Design review of a minibinder against ribosomal protein eL18

The target is large ribosomal subunit protein eL18 from Pyrobaculum aerophilum: MPPNPTGPTNSQLRMLARFLRKAARANSASIWRVVAEFVEKPRRQRVIVNVGKLNRVAKEGDVVVVPGKLLAGGQLNKKIIVAAVKISPKAARKVIEAGGEVLTIPELVRKYPRGSGVRIVI

The starting binder is a 64-residue minibinder: QEKIYLTKEEMDNLLTSIYAAMYAIMDIEDGSGDPEEKQKLEDQFEEYNKIYRIALLSNPDDDD

Predicted complex (target, then binder):
Amino acid sequence: MPPNPTGPTNSQLRMLARFLRKAARANSASIWRVVAEFVEKPRRQRVIVNVGKLNRVAKEGDVVVVPGKLLAGGQLNKKIIVAAVKISPKAARKVIEAGGEVLTIPELVRKYPRGSGVRIVI
Amino acid sequence: QEKIYLTKEEMDNLLTSIYAAMYAIMDIEDGSGDPEEKQKLEDQFEEYNKIYRIALLSNPDDDD
Repeated sequence: MPPNPTGPTNSQLRMLARFLRKAARANSASIWRVVAEFVEKPRRQRVIVNVGKLNRVAKEGDVVVVPGKLLAGGQLNKKIIVAAVKISPKAARKVIEAGGEVLTIPELVRKYPRGSGVRIVI
Repeated sequence: QEKIYLTKEEMDNLLTSIYAAMYAIMDIEDGSGDPEEKQKLEDQFEEYNKIYRIALLSNPDDDD
């Protein structure tokens, strides 16, 4: 693709997916393999989640991974820890304003290497 | 305070590049057998993570 679309390149996504698969093996944590599969999807199949969906499906205190883009649509009033491949600034602010925390996926893996209690939201 | 202005696309590219560097650092760290080198890489990872968060939360641009 000659245009310069926003977001990570296919090479950067492959590097993230490779890292996640290594983490899955090293920590016996199949969740990271599942996240890697979504990360590798073509642009037209990328996961897009709005914070309103997080509010509906997550519980207070949940740790969530979105294997794609997190957008600010809707309202969020639950304290959650969320990591995404890309998060809009407005979505990040809504998470913080609800008392939660925003992580990158590599940081989430560092903090929860076995993936215990981490939920995938798509 | 001094303000650095980046376009929406410039900021998005910067954030993407920092994110890519973070997972590359963790990949190199996993392959290292030297505890001192691993600690330096962990420190570098944390510095990039701090920069990523500051950049993300300092820019009010929203692409929803």

The site on the target includes a helical stretch from Gln12 to Ala26, a patch around Pro106, Glu107 and Arg110, and a loop and helix from Val85 to Ile96. It mixes hydrophobic side chains with many basic ones. All structures and binding outcomes here are computed, not measured. Each design modifies the best one so far, called the incumbent.

The first design puts glutamate in place of Tyr23, in helix 1 of the starting binder, which has no reliable docked position. This change is expected to raise affinity greatly. Glu23 lies against the target's Arg18 and Lys22 and forms salt bridges with both, suggesting that complementary charge anchors the helix. This design becomes the incumbent.

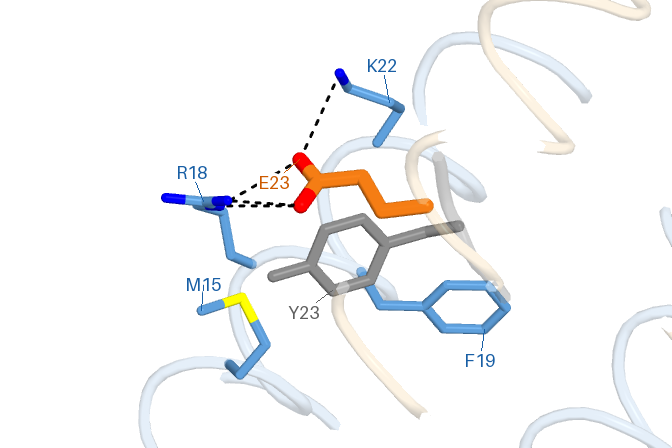
Glutamate (orange) in place of Tyr23 (gray), with target Met15, Arg18, Phe19 and Lys22 (blue) and the old binder overlaid on the new pose. Each close-up shows one of several predicted models, with close polar atoms joined by dashes; the text counts only contacts that most of the models share.

Next comes serine in place of Tyr19, a helix 1 residue resting against the target's Gln12, Met15, Leu16 and Pro106. Predicted affinity falls sharply relative to the incumbent. No dependable binding position remains, probably because serine is too small to cover that largely hydrophobic patch.

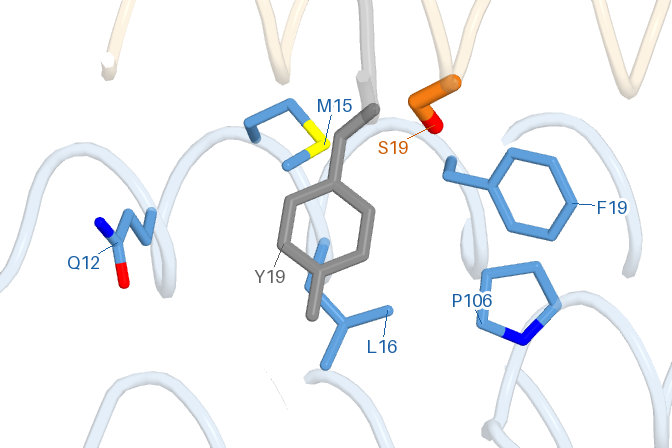
Serine in place of Tyr19, with target Gln12, Met15, Leu16, Phe19 and Pro106.

Another design has tyrosine in place of Glu29, which forms a salt bridge from helix 1 to the target's Arg110. This binder is modelled to engage the target more tightly than the incumbent does. Tyr29 makes no lasting contact, and binder Met26 loses its packing against target Phe19, Lys22 and Ala23, so the contacts do not explain the gain. Tyr29 is carried forward with Glu23.

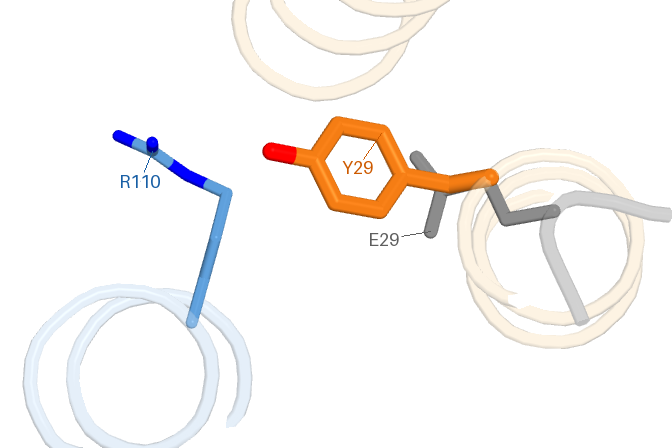
Tyrosine in place of Glu29, with target Arg110.

Isoleucine goes in place of Ala21, a helix 1 residue with no consistent target contact. Given this change, the binder will likely bind much worse. Ile21 finds no partner either, while binder Met22 and Asp27 lose their packing against target Phe19 and Lys22, respectively. The bulkier, branched side chain may disturb the binder's own fold.

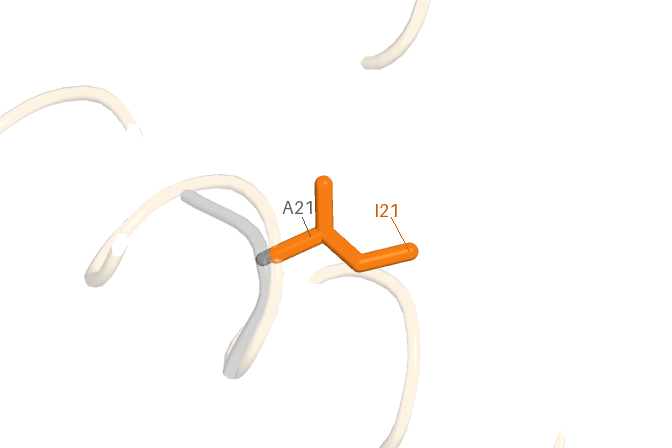
Isoleucine in place of Ala21, with no target residue near enough to draw.

Leucine is tried in place of Met26, in helix 1, which only grazes the target's Phe19. The variant is predicted to engage the target less strongly than the incumbent. Leu26 settles against target Phe19 and Arg110, but the binder moves, and its Asp12 and Thr16 lose hydrogen bonds at target Ser11 and Gln12. Those losses may outweigh the new packing.

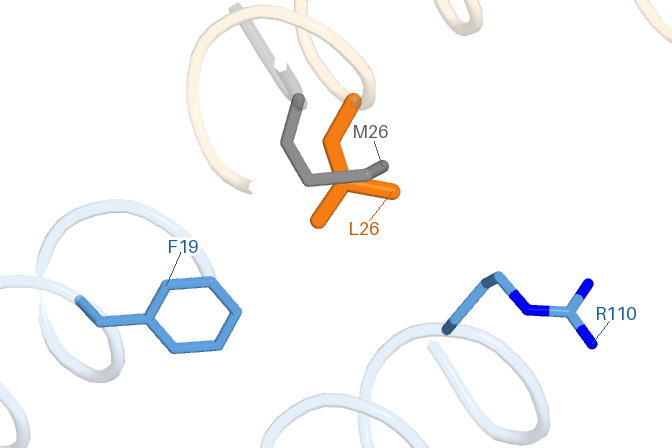
Leucine in place of Met26, with target Phe19 and Arg110.

The next change is glycine in place of Ala20, which sits in helix 1 against the target's Met15. It is expected to lower affinity greatly. Gly20 hardly reaches that methionine, and binder Thr16 loses hydrogen bonds, although binder Asp63 gains salt bridges to target Arg46 and Lys69. Glycine probably costs both a useful methyl group and some helix stability.

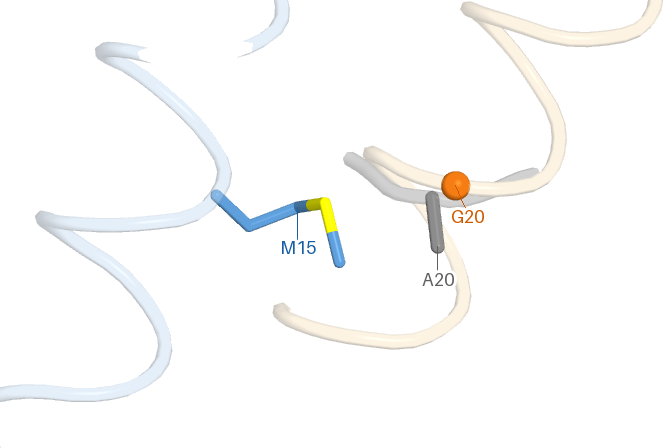
Glycine in place of Ala20, with target Met15.

Aspartate goes in place of Tyr19, whose ring still meets the target's Gln12, Met15, Leu16 and Pro106. Computed affinity drops far below the incumbent's. The binder has no reliable placement, plausibly because a short, charged side chain suits this nonpolar surface poorly.

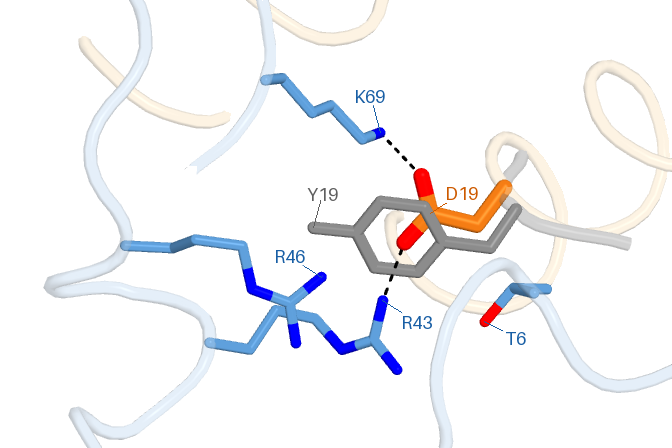
Aspartate in place of Tyr19, with target Thr6, Arg43, Arg46 and Lys69 and the old binder overlaid on the new pose.

One design pairs methionine in place of Tyr19, on that same patch, with tyrosine in place of Asn49, which hydrogen-bonds from helix 2 to the target's Thr104 and Glu107. This binder is predicted to engage far less tightly than the incumbent. It does not dock convincingly. Losing the ring or the hydrogen bonds could be responsible, and the two effects cannot be separated.

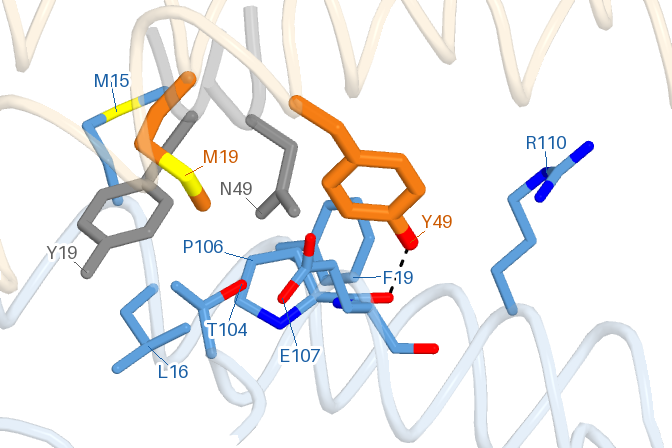
Methionine in place of Tyr19 and tyrosine in place of Asn49, with target residues including Met15, Leu16, Thr104 and Glu107.

Serine in place of Tyr19 returns, now with leucine in place of Ile28, a helix 1 residue without stable target contact. With both changes, the binder will likely bind much worse. Its placement is again uncertain. Serine alone did similar damage earlier, so the leucine apparently offers no rescue.

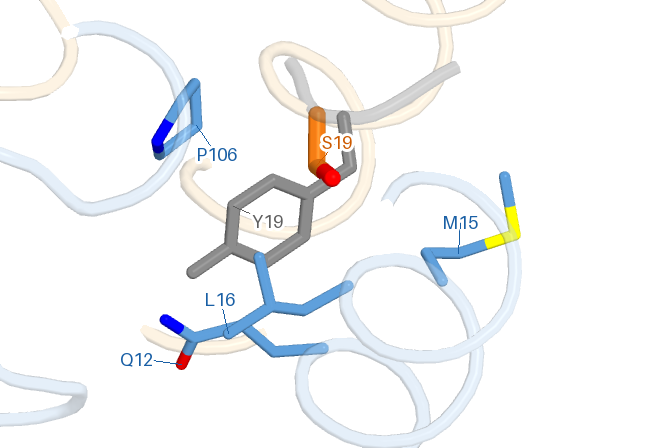
Serine in place of Tyr19, with target Gln12, Met15, Leu16 and Pro106.

In helix 2, aspartate goes in place of Glu46, which lies near the like-charged target Glu107. The variant is modelled to engage less strongly than the incumbent. Asp46 gains a salt bridge to target Arg110, but binder Met22 and Tyr52 lose their packing against target Phe19 and Pro106, respectively. The charge pair may not repay the lost hydrophobic contact.

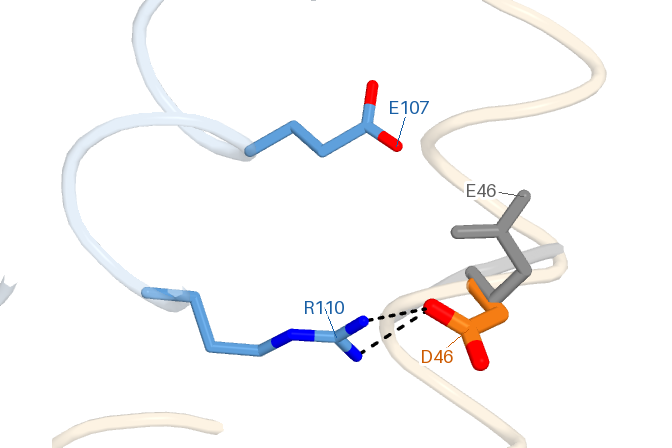
Aspartate in place of Glu46, with target Glu107 and Arg110.

At the binder's tail, glutamate goes in place of Asp64, a salt-bridge partner of the target's Lys86. This is expected to lower affinity sharply. No trustworthy docking emerges. The charge is unchanged, so length may matter, but the contacts do not account for so large an effect.

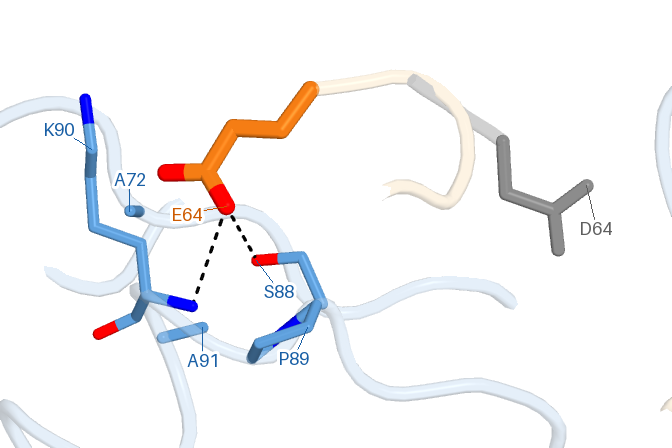
Glutamate in place of Asp64, with target Ala72 and Ser88 through Ala91 and the old binder overlaid on the new pose.

Glutamate is also tried in place of Asp12, in helix 1, which nestles against the target's Ser11 and Gln12 and hydrogen-bonds to both. Predicted affinity falls steeply. Glu12 only brushes target Asn10 and Gln12, and binder Thr16 and Ala20 lose their packing against target Met15. The longer side chain probably cannot reproduce aspartate's close fit.

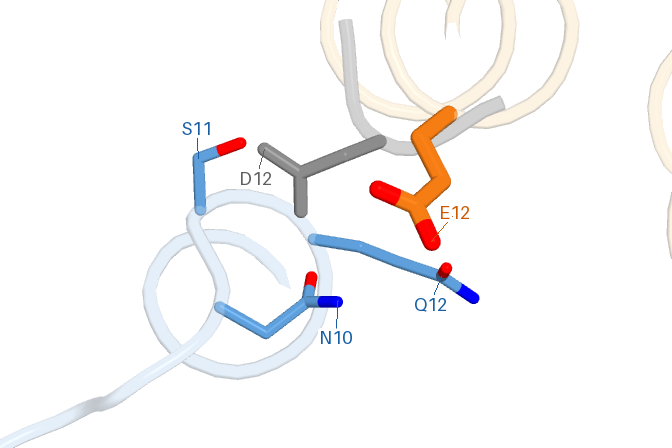
Glutamate in place of Asp12, with target Asn10, Ser11 and Gln12.

Another design has methionine in place of Phe45, which reaches from helix 2 to the target's Phe19, Pro106 and Arg110. This binder is computed to engage less tightly than the incumbent. Met45 touches target Pro106, Glu107 and Arg110 but no longer Phe19, and the binder shifts, rearranging hydrogen bonds around target Gln12. The aromatic ring may span the two target helices better.

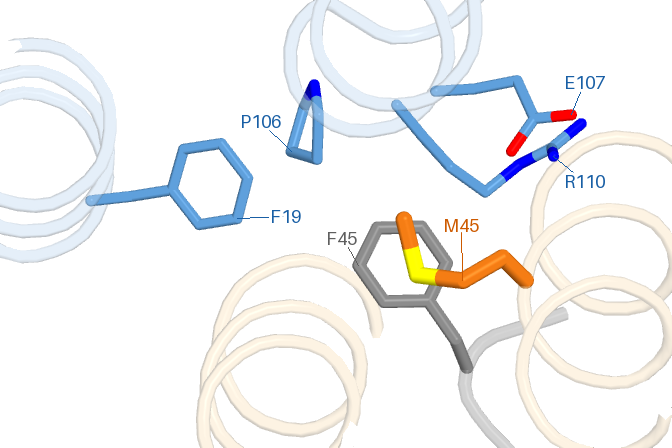
Methionine in place of Phe45, with target Phe19, Pro106, Glu107 and Arg110.

Arginine in place of Lys50, in helix 2, comes with tyrosine in place of Asp62, in the tail. Neither old residue holds a target contact. Given both changes, the binder will likely bind about as well as before. The new residues also lack steady partners, and a shift brings binder Lys8 to target Pro5 while costing contacts at target Ser11 and Gln12, perhaps an even trade. The incumbent stays.

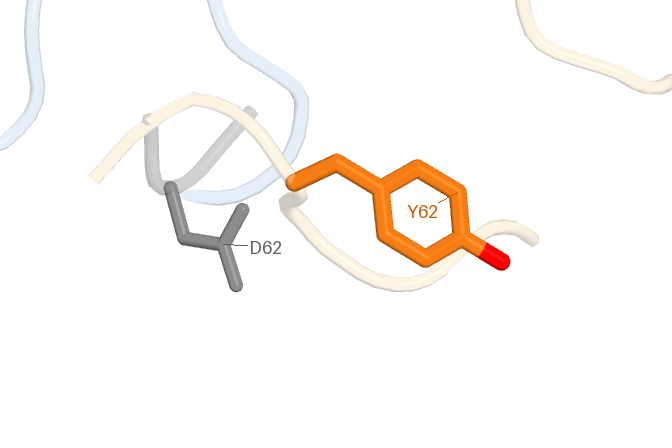
Tyrosine in place of Asp62, with the old binder overlaid on the new pose and no target residue near enough to draw.

Histidine in place of Asp12 is combined with threonine in place of Arg53. Asp12 hydrogen-bonds to target Ser11 and Gln12, while Arg53, in helix 2, bonds to the backbone of target Val102 and pairs with target Glu107. The variant is predicted to engage more strongly than the incumbent. His12 lies against target Gln12 and hydrogen-bonds to it through its own backbone, while Thr53 just skims target Val102. The binder shifts so that Thr16 bonds to target Gln12, Met26 meets target Lys22, and Glu46 pairs with target Arg110. This reseating may explain the gain, though neither change can be credited alone. Both are carried forward.

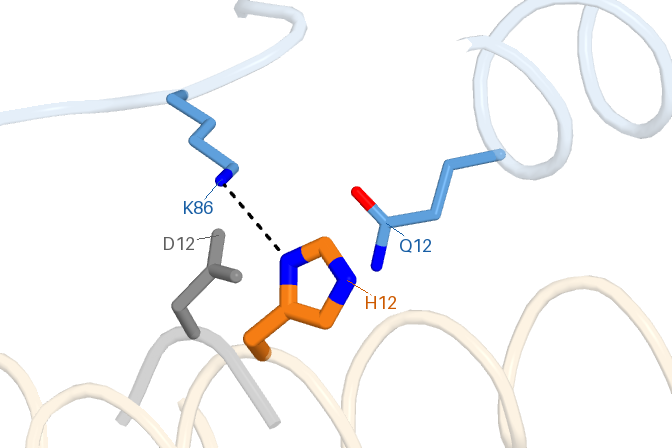
Histidine in place of Asp12, with target Gln12 and Lys86 and the old binder overlaid on the new pose.

Leucine in place of Met26 is tried on this incumbent, where the methionine lies across the target's Phe19, Lys22 and Ala23. The change is expected to lower affinity greatly. The binder loses any well-defined position. Both leucine results suggest that methionine's flexible, unbranched chain fits better here.

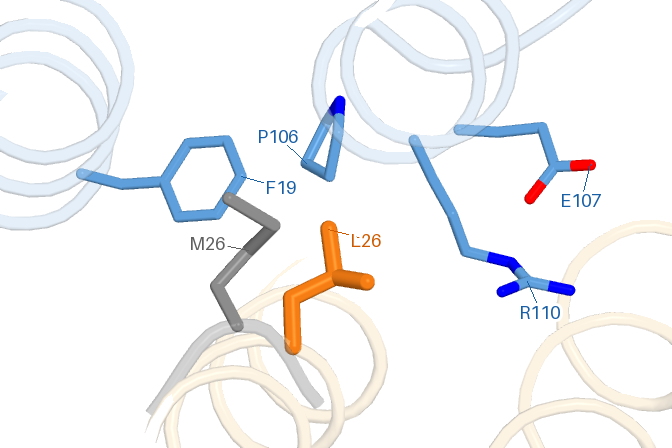
Leucine in place of Met26, with target Phe19, Pro106, Glu107 and Arg110 and the old binder overlaid on the new pose.

Arginine in place of Lys40, a helix 2 residue without lasting target contact, accompanies tyrosine in place of Asp62, which now touches the target's Pro89. Modelled affinity falls far below the incumbent's. No reliable complex emerges. Tyr62 may be harder to accommodate now that this position meets the target, but the arginine could also be responsible.

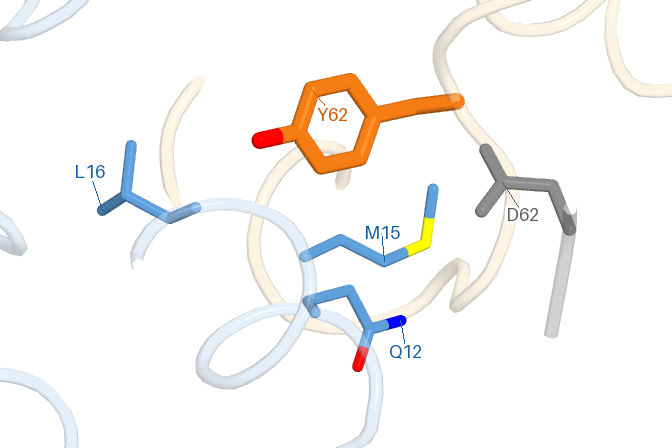
Tyrosine in place of Asp62, with target Gln12, Met15 and Leu16 and the old binder overlaid on the new pose.

Glutamate goes in place of Gly31, in the loop between the binder's helices, which has no stable target contact. This binder is predicted to engage about as tightly as the incumbent. Glu31 also lacks a partner, which probably explains the tolerance. Elsewhere, packing is gained at target Pro8, Gln12 and Pro89, and the salt bridge to target Arg110 is lost. The change is not kept.

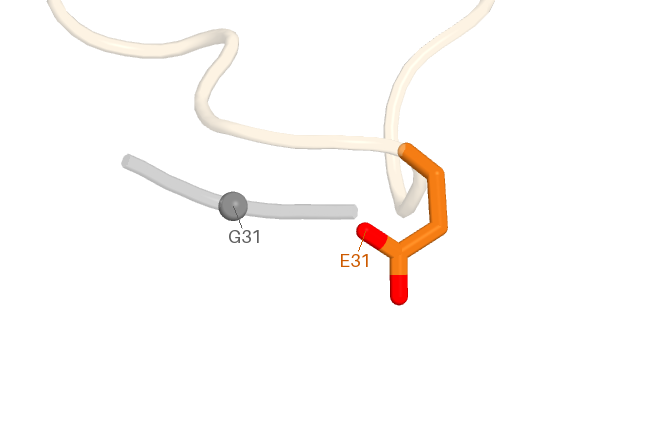
Glutamate in place of Gly31, with the old binder overlaid on the new pose and no target residue near enough to draw.

The best design overall carries His12, Glu23, Tyr29 and Thr53. It has a confidently modelled interface and is predicted to bind far better than the start: QEKIYLTKEEMHNLLTSIYAAMEAIMDIYDGSGDPEEKQKLEDQFEEYNKIYTIALLSNPDDDD

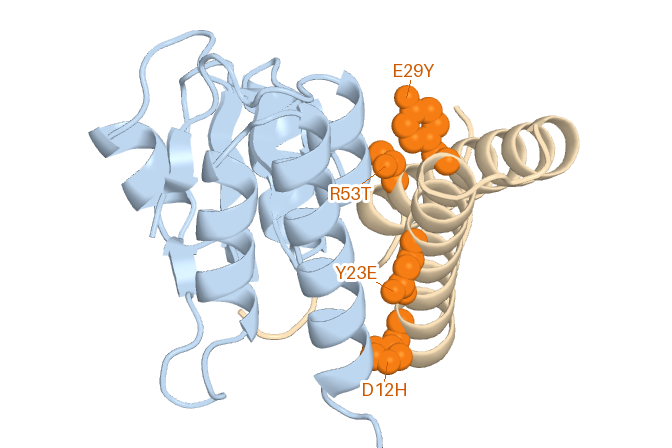
The whole final complex, with the target pale blue, the binder pale orange and side chains that differ from the start as orange spheres.

For this target, the predictions favor an acidic side chain at binder position 23, facing target Arg18, with binder Asp27 pairing with target Lys22. They favor tyrosine at 19 over target Met15, Leu16 and Pro106, methionine at 26 against target Phe19, phenylalanine at 45 beside target Pro106, and alanine at 20 and 21. His12 and Thr53 are favored as a pair, and Tyr29 for no evident reason. The modelled interface also uses binder Asn49 at target Thr104, binder Leu56 and Leu57 around target Ala92, and the acidic tail along target Ser88 to Arg93, though of these only Asp64 was changed alone.

The predictions argue against small polar residues at binder position 19, glycine at 20, isoleucine at 21, leucine at 26 and methionine at 45. Even swaps between aspartate and glutamate, at 12, 46 and 64, lower predicted affinity, so keeping the charge is not enough to make a change safe.